The binder, a 90-residue minibinder, covered a patch of a CesT family type III secretion system chaperone from Chromobacteriaceae. This surface comprised an acid-rich helix near the C terminus, a short strand, and the end of an earlier helix with the loop that followed it.

Target sequence: MNPQLCVHVENLFSKIGCSAPNWGDGVNFSIRVDGALSVRLVESPADYLVLFSIFDQFDSRAAVDFLKINLINDEAFPYVAAVTDDGKHLVMWRRFDLRMMDEFGLPLLFEDFVQKLEDVIDSRVL

Starting binder sequence: MPERSPEQLERERRADRAAERVLEELGGRNIQDVDIDRERGRVKIFFEEDGRRKQIRIRVDAREPVYFLGEVSEEVRAQARRAIAAVARE

Predicted structure:
Amino acid sequence: MNPQLCVHVENLFSKIGCSAPNWGDGVNFSIRVDGALSVRLVESPADYLVLFSIFDQFDSRAAVDFLKINLINDEAFPYVAAVTDDGKHLVMWRRFDLRMMDEFGLPLLFEDFVQKLEDVIDSRVL
Amino acid sequence: MPERSPEQLERERRADRAAERVLEELGGRNIQDVDIDRERGRVKIFFEEDGRRKQIRIRVDAREPVYFLGEVSEEVRAQARRAIAAVARE
Repeated sequence: MNPQLCVHVENLFSKIGCSAPNWGDGVNFSIRVDGALSVRLVESPADYLVLFSIFDQFDSRAAVDFLKINLINDEAFPYVAAVTDDGKHLVMWRRFDLRMMDEFGLPLLFEDFVQKLEDVIDSRVL
Repeated sequence: MPERSPEQLERERRADRAAERVLEELGGRNIQDVDIDRERGRVKIFFEEDGRRKQIRIRVDAREPVYFLGEVSEEVRAQARRAIAAVARE
């Protein structure tokens, strides 16, 4: 387990008012943002942290607009929009290089991710 | 050049009103910061509870307009929801 990852995740949990994480299963956490939505955190591959959310229900028009998230931009670690194999769930994710992140970076990236989730939800009447 | 719609003006008004009303309900608590995004109709209220910085988040156009980040007590949850329900009836 990457020791730097532990520090980053513990700082995040502290800054958002949550109890310390349980490291029993390694890096696999879920932070509930709303009753119907959560942000999940996984280390994949080693030294990278992935934030992702799964949207449980959507229509096909929402899926087309959701794909606009994938438009090419200048970000080294852009947001990625995907659909599950069964076509029933939208997934938005973003990956970060933990080796290049300072101790305050993850809380800011988490906030950015949550605001992006809110934008997605608000632009689509789900 | 597009002007702000009546719906946008109302969204902005509701964001200001929601912030004001929730702060009134939380009057005895340690409020650390308030951030209002009028354009999107979103409010973040940062407060301290049990030595931790926690958040109330409001999306005025949402079906369930109030949510929380952190292990927010049921008392604060009830206060925030009561405030937003009152704003919805104005």

All structures and outcomes were computed rather than measured, with each effect judged by comparing predicted interfaces. Every candidate was made from the best design so far, called the template, and compared with it.

## Candidate 1

The first candidate carried tyrosine in place of Arg42, glutamate in place of Lys44, tryptophan in place of Arg57 and serine in place of Glu71. The basic residues, on binder strands 2 and 3, had between them formed salt bridges with target Glu111, Glu118, Asp119 and Asp122. Glu71, in a loop, had hydrogen bonded to target Gly17 and Ser19.

The candidate underperformed severely in silico and could not be placed reliably on the target. Stripping positive charge from opposite an acidic helix was a plausible cause.

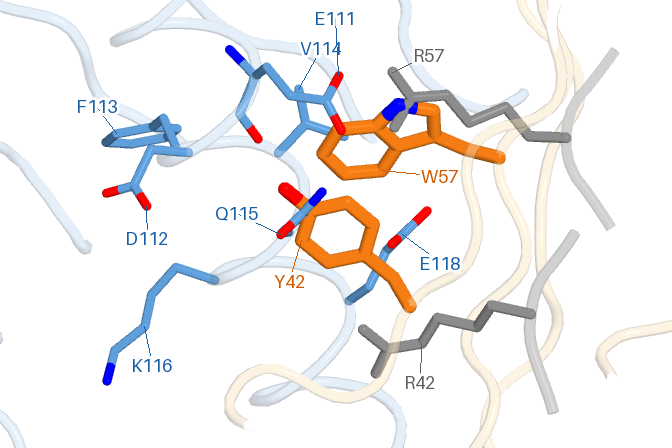
Tyr42 and Trp57 overlaid on the template's pose near target Glu111 and Glu118, with old side chains gray, new ones orange and target residues blue. In every panel, a dashed line is a polar contact in that particular model; only those that persist from model to model count as bonds in the text.

## Candidate 2

A binder loop received arginine in place of Ala62 and asparagine in place of Glu64. Ala62 had made no lasting contact, while Glu64 had sat near the like charge of target Asp34.

A much weaker binder was expected, and its position was uncertain. The old contacts did not explain this, since a repulsion had apparently been removed.

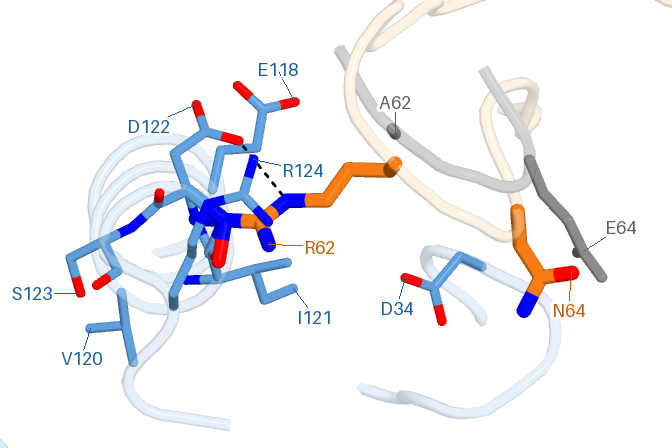
The mutations to Arg62 and Asn64, with target Asp34, Ile121 and Asp122.

## Candidate 3

Valine in place of Asp16, in the binder's first helix, accompanied arginine in place of Ala62. Neither original residue had touched the target consistently.

This pair also fell far short of the template in silico, with no dependable binding mode. Lost contacts could not account for it, so the effect may have been indirect.

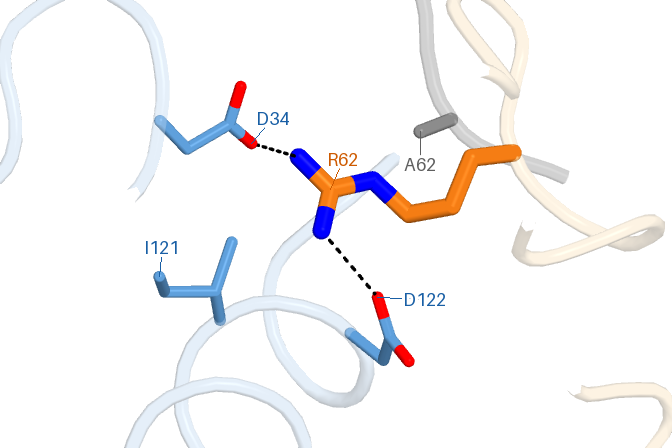
Arginine in place of Ala62, with target Asp34, Ile121 and Asp122.

## Candidate 4

The mutations were isoleucine in place of Arg52, tyrosine in place of Arg53, glutamate in place of Tyr67 and serine in place of Glu71. Both strand 3 arginines and Glu71 had lain by target Gly17. Tyr67, on strand 4, had rested against target Val33 and Asp34 and hydrogen bonded to Glu118.

Predicted binding was far weaker, and no clear complex emerged. A carboxylate between two target acids may have contributed.

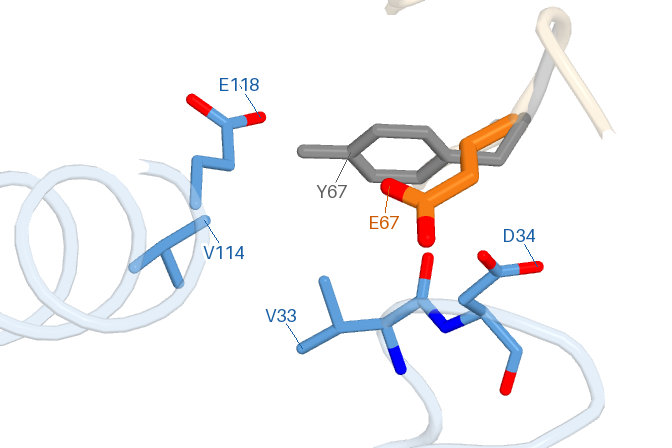
Glutamate in place of Tyr67, overlaid on the template's pose near target Val33, Asp34 and Glu118.

## Candidate 5

This candidate had tryptophan in place of Arg52, tyrosine in place of Arg57, asparagine in place of Gly70 and leucine in place of Glu71. Arg57 had paired with target Glu111 and Glu118. The others had met the target from Ile16 to Ser19, Gly70 through a backbone hydrogen bond.

It underperformed greatly in silico, leaving the pose unresolved. Both the salt bridges and the polar grip on the target loop were probably compromised.

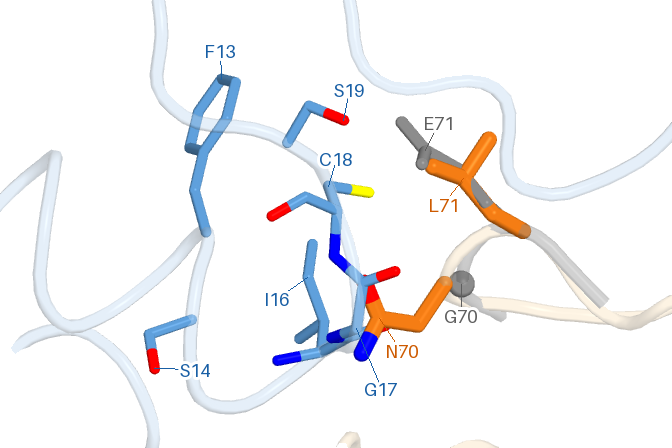
The mutations to Leu71 and Asn70, overlaid on the template's pose beside target Ile16 to Ser19.

## Candidate 6

Consecutive positions took methionine in place of Phe68, isoleucine in place of Leu69, tryptophan in place of Gly70 and phenylalanine in place of Glu71. The first two, on strand 4, had only grazed the target around Val33. The latter two had made backbone hydrogen bonds with target Ile16 and Gly17.

The result was expected to be a far weaker binder and had no settled placement. Two aromatic rings may have crowded a loop that approached the target closely.

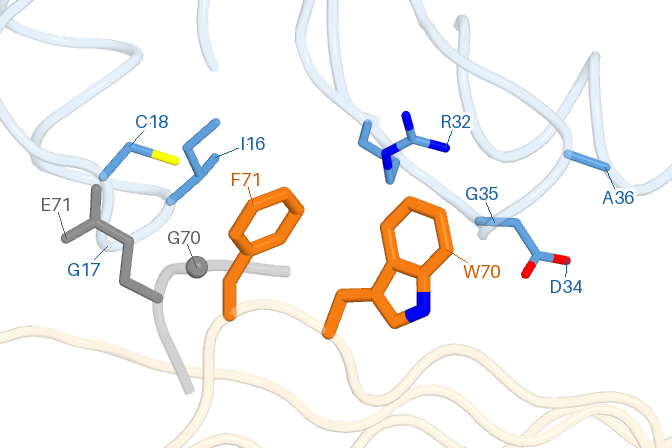
The mutations to Phe71 and Trp70, overlaid on the template's pose near target Ile16, Gly17 and Arg32.

## Candidate 7

Here the binder had lysine in place of Tyr67, tryptophan in place of Phe68, asparagine in place of Gly70 and aspartate in place of Glu71. The old aromatic residues had faced target Val33, Phe68 only loosely, and the loop pair had bonded to target Ile16 and Gly17.

In silico it underperformed by a wide margin. Without a trustworthy pose, disturbed packing along strand 4 and its loop remained a conjecture.

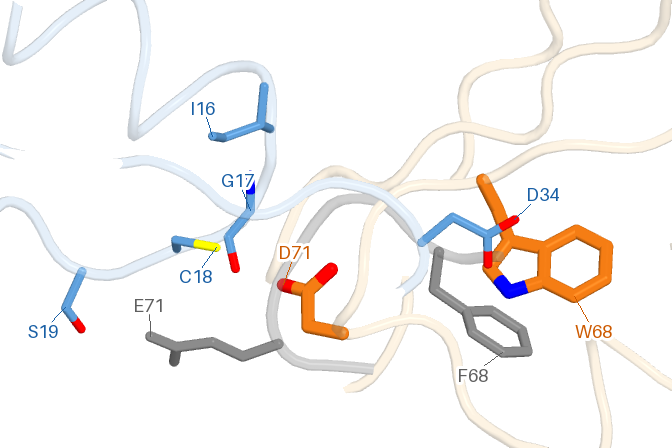
The mutations to Asp71 and Trp68, with target Gly17, Ser19 and Asp34.

## Candidate 8

Arginine in place of Ala62 was combined with aspartate in place of Glu71. Ala62 had lacked a regular partner, whereas Glu71 had engaged target Gly17, Cys18 and Ser19.

The candidate was expected to be a weaker binder. Arg62 reached target Ile121, and Asp71 kept the hydrogen bonds but no longer lay against Ser19. Binder Arg59 also lost its salt bridge to target Asp122. These losses seemingly outweighed the gain.

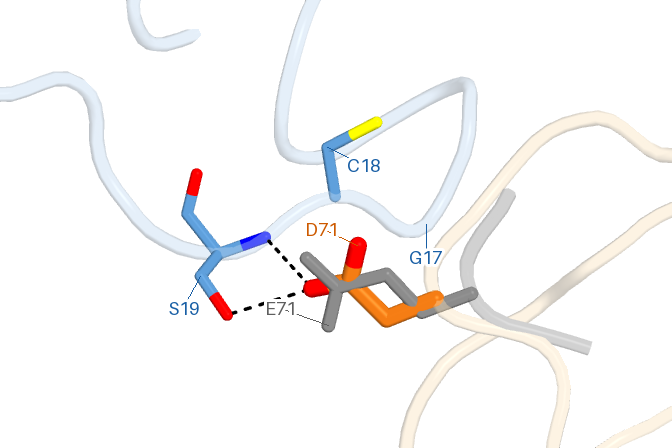
Aspartate in place of Glu71, with target Gly17, Cys18 and Ser19.

## Candidate 9

Next came proline in place of Arg40, arginine in place of Lys44, proline in place of Arg57 and alanine in place of Glu71. Arg40, in a loop, had paired with target Asp119, Lys44 with Glu111, and Arg57 with Glu111 and Glu118. Glu71 had held the target loop.

Computed binding dropped sharply, and no reliable arrangement was found. Proline lacks both a charge and a backbone amide hydrogen, so it may have disrupted strand 3 besides removing salt bridges.

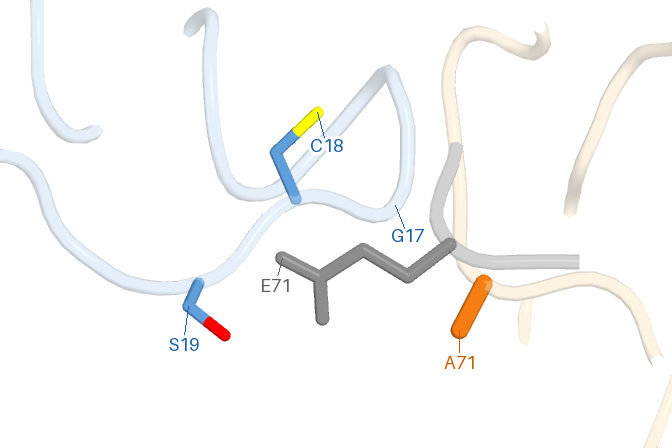
Alanine in place of Glu71, overlaid on the template's pose beside target Gly17 to Ser19.

## Candidate 10

Strand 4 received leucine in place of Phe68 and tyrosine in place of Leu69. Both had brushed target Arg32 and Val33, and Leu69 also Ile16 and Phe110.

The pair underperformed heavily in silico and gave no convincing complex. Such light contacts explained little, although tyrosine may have suited the hydrophobic surroundings of position 69 poorly.

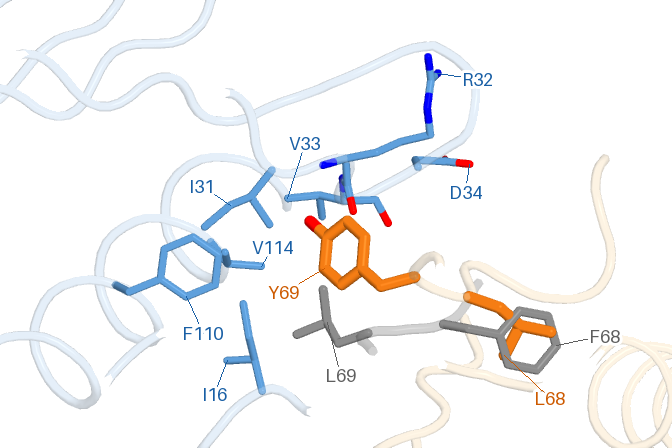
The mutations to Tyr69 and Leu68, overlaid on the template's pose near target Ile16, Val33 and Phe110.

## Candidate 11

Leucine in place of Arg52 was paired with methionine in place of Tyr67. Arg52 had leaned on target Gly17, while Tyr67 had covered target Val33 and Asp34 and hydrogen bonded to Glu118.

This candidate outperformed the starting design in silico and became the template, carrying both mutations forward. Leu52 touched target Gly17 and Cys18, and Met67 lay against Val33, Asp34 and Glu118. Binder Arg59 gained packing with target Asp122, while binder Arg42 lost its packing with Glu118. A closer fit by nonpolar side chains probably offset the lost hydrogen bond, though neither mutation was tested alone.

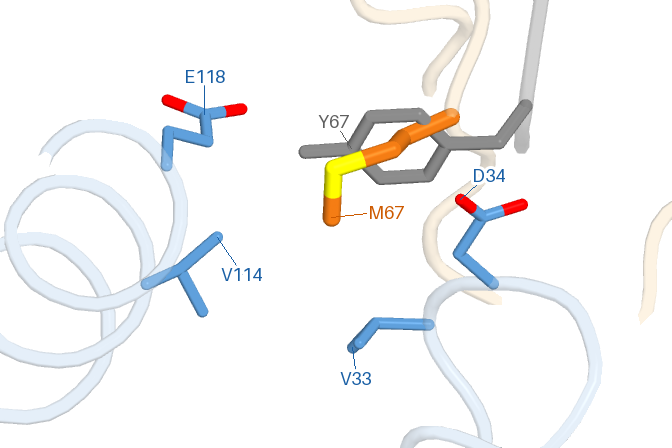
Methionine in place of Tyr67, with target Val33, Asp34, Val114 and Glu118.

## Candidate 12

The new template was given glycine in place of Arg53 and aspartate in place of Glu71. Both had made backbone hydrogen bonds with target Gly17, and Glu71 had also engaged Cys18 and Ser19.

A far weaker binder was predicted. The Gly17 bonds survived, but Asp71 kept none of the other contacts, and binder Leu52 left target Cys18. In this pose, the hold on the target loop appeared to loosen without compensation.

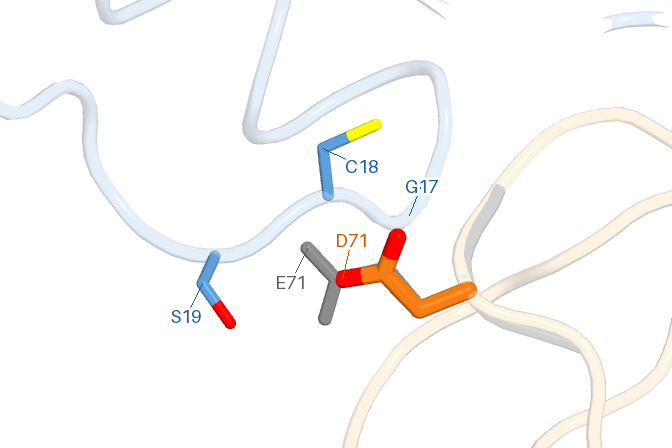
Aspartate in place of Glu71, beside target Gly17, Cys18 and Ser19.

## Candidate 13

The mutations were histidine in place of Lys54, methionine in place of Arg59, aspartate in place of Glu64 and glutamate in place of Arg77. On strand 3, Lys54 had skimmed target Gly17, and Arg59 had lain against Glu118 and formed a salt bridge with Asp122. Glu64 and Arg77, the latter in helix 2, had no persistent partners.

The candidate underperformed badly in silico, and its placement was doubtful. Losing positive charge probably made it a poorer match for the acidic surface.

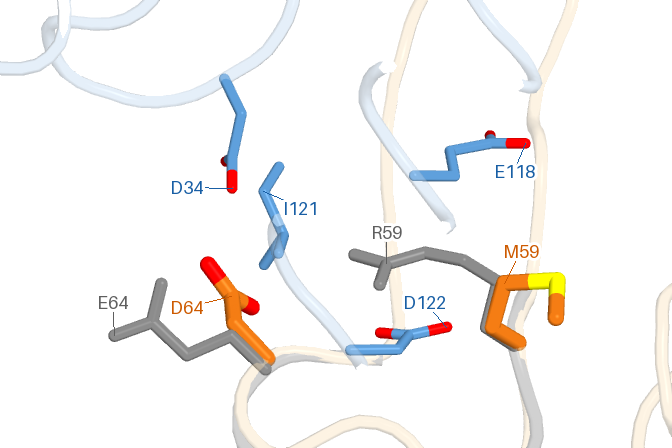
The mutations to Met59 and Asp64, overlaid on the template's pose near target Asp34, Glu118 and Asp122.

## Candidate 14

This candidate had valine in place of Arg29, glycine in place of Arg53, asparagine in place of Glu64 and aspartate in place of Glu71. Loop residues Arg29 and Glu64 had made no stable contact. Arg53 had bonded to target Gly17, and Glu71 to Gly17 and Ser19.

It was expected to be a stronger binder, and all four mutations entered the template. The pose shifted: Gly53 paired with the backbone of target Ser19, Asn64 hydrogen bonded to target Ile121 and Asp122, and Asp71 moved against target Arg32. Val29 found no regular partner. Binder Phe46, Lys54 and Gln55 gained contacts with target Ile16 or Gly17, while binder Arg42 lost its salt bridges.

Because Gly53 and Asp71 had fared poorly in candidate 12, their effect evidently depended on Val29, Asn64 or both, perhaps through the new backbone alignment.

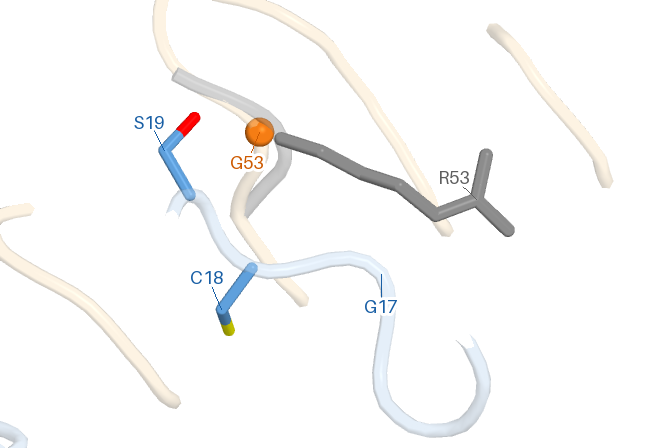
Glycine in place of Arg53 near target Gly17 to Ser19, with the old binder overlaid on the new pose.

## Candidate 15

Asparagine in place of Arg59 accompanied alanine in place of Met67. Both old residues had pressed against target Glu118. Arg59 had also bonded to its backbone and paired with target Asp119, and Met67 had touched target Val33.

The candidate greatly underperformed the template in silico. Asn59 lost steady contact, Ala67 touched only target Asp34, and binder Gly53 slipped from target Ser19 to Gly17. Despite some gains elsewhere, the shorter side chains seemed unable to reach the target helix.

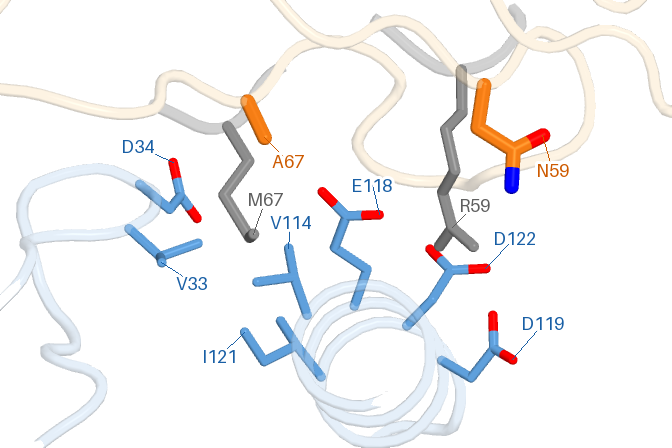
The mutations to Ala67 and Asn59, with target Val33, Asp34, Glu118 and Asp119.

## Candidate 16

Two binder loops took glutamine in place of Arg63 and leucine in place of Val72. Arg63 had rested on target Asp122 and Arg124, despite the latter's like charge, and Val72 had just reached target Arg32.

Much weaker binding was expected, so the template stood. Gln63 kept a backbone bond to Asp122 and hydrogen bonded to Arg124, while Leu72 had no steady partner. Binder Phe68 gained a backbone bond to target Asp34, but Gly53 and Lys54 lost their pairing with the target loop, and Leu69 left target Ile31. These distant losses probably outweighed the relief of repulsion.

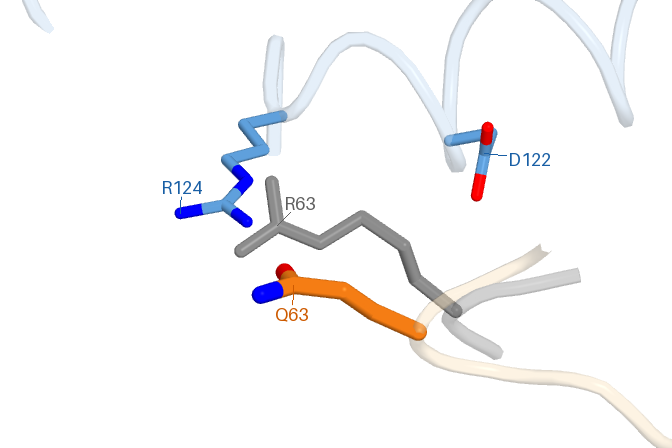
Glutamine in place of Arg63, with target Asp122 and Arg124.

## The resulting design

Candidate 14 was the best design and far outperformed the start in silico, with a confidently predicted interface. It combined Leu52 and Met67 with Val29, Gly53, Asn64 and Asp71.

Final sequence: MPERSPEQLERERRADRAAERVLEELGGVNIQDVDIDRERGRVKIFFEEDGLGKQIRIRVDARNPVMFLGDVSEEVRAQARRAIAAVARE

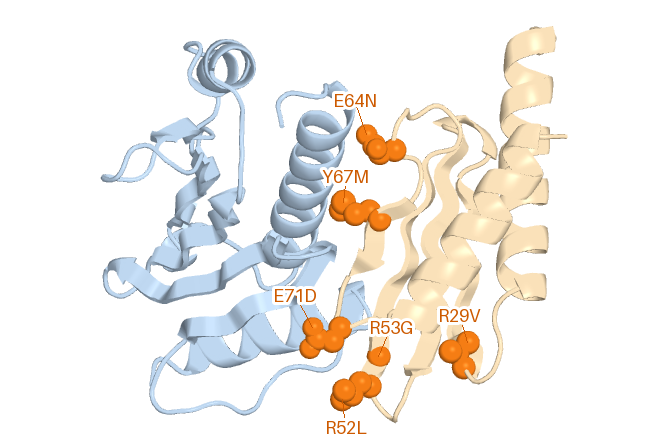
The final complex, with the target pale blue, the binder pale orange and side chains that differ from the start as orange spheres.

The predictions favored long basic side chains at binder positions 44, 57 and 59, facing target Glu111, Glu118 and Asp119. Beside them lay nonpolar side chains: Phe46 on target Ile16, Leu52 on Ser19, Met67 on Val33 and Glu118, and Leu69 on Ile31 and Val114. Hydrogen bonds involving the backbone secured the edges, joining binder Gly53 and Lys54 to the target loop, Gly70 to target Arg32, and Arg63 and Asn64 to the end of the acidic helix. Binder Glu74 added a salt bridge to target Arg32, as Arg77 and Arg81 did to Asp34.

Since mutations always came in groups, lessons about single positions remained inferences. The predictions disfavored combinations that removed positive charge opposite the acidic helix, shortened positions 59 and 67, put aromatic bulk at positions 69 to 71, or loosened the hydrogen bonding to target Gly17 and Ser19.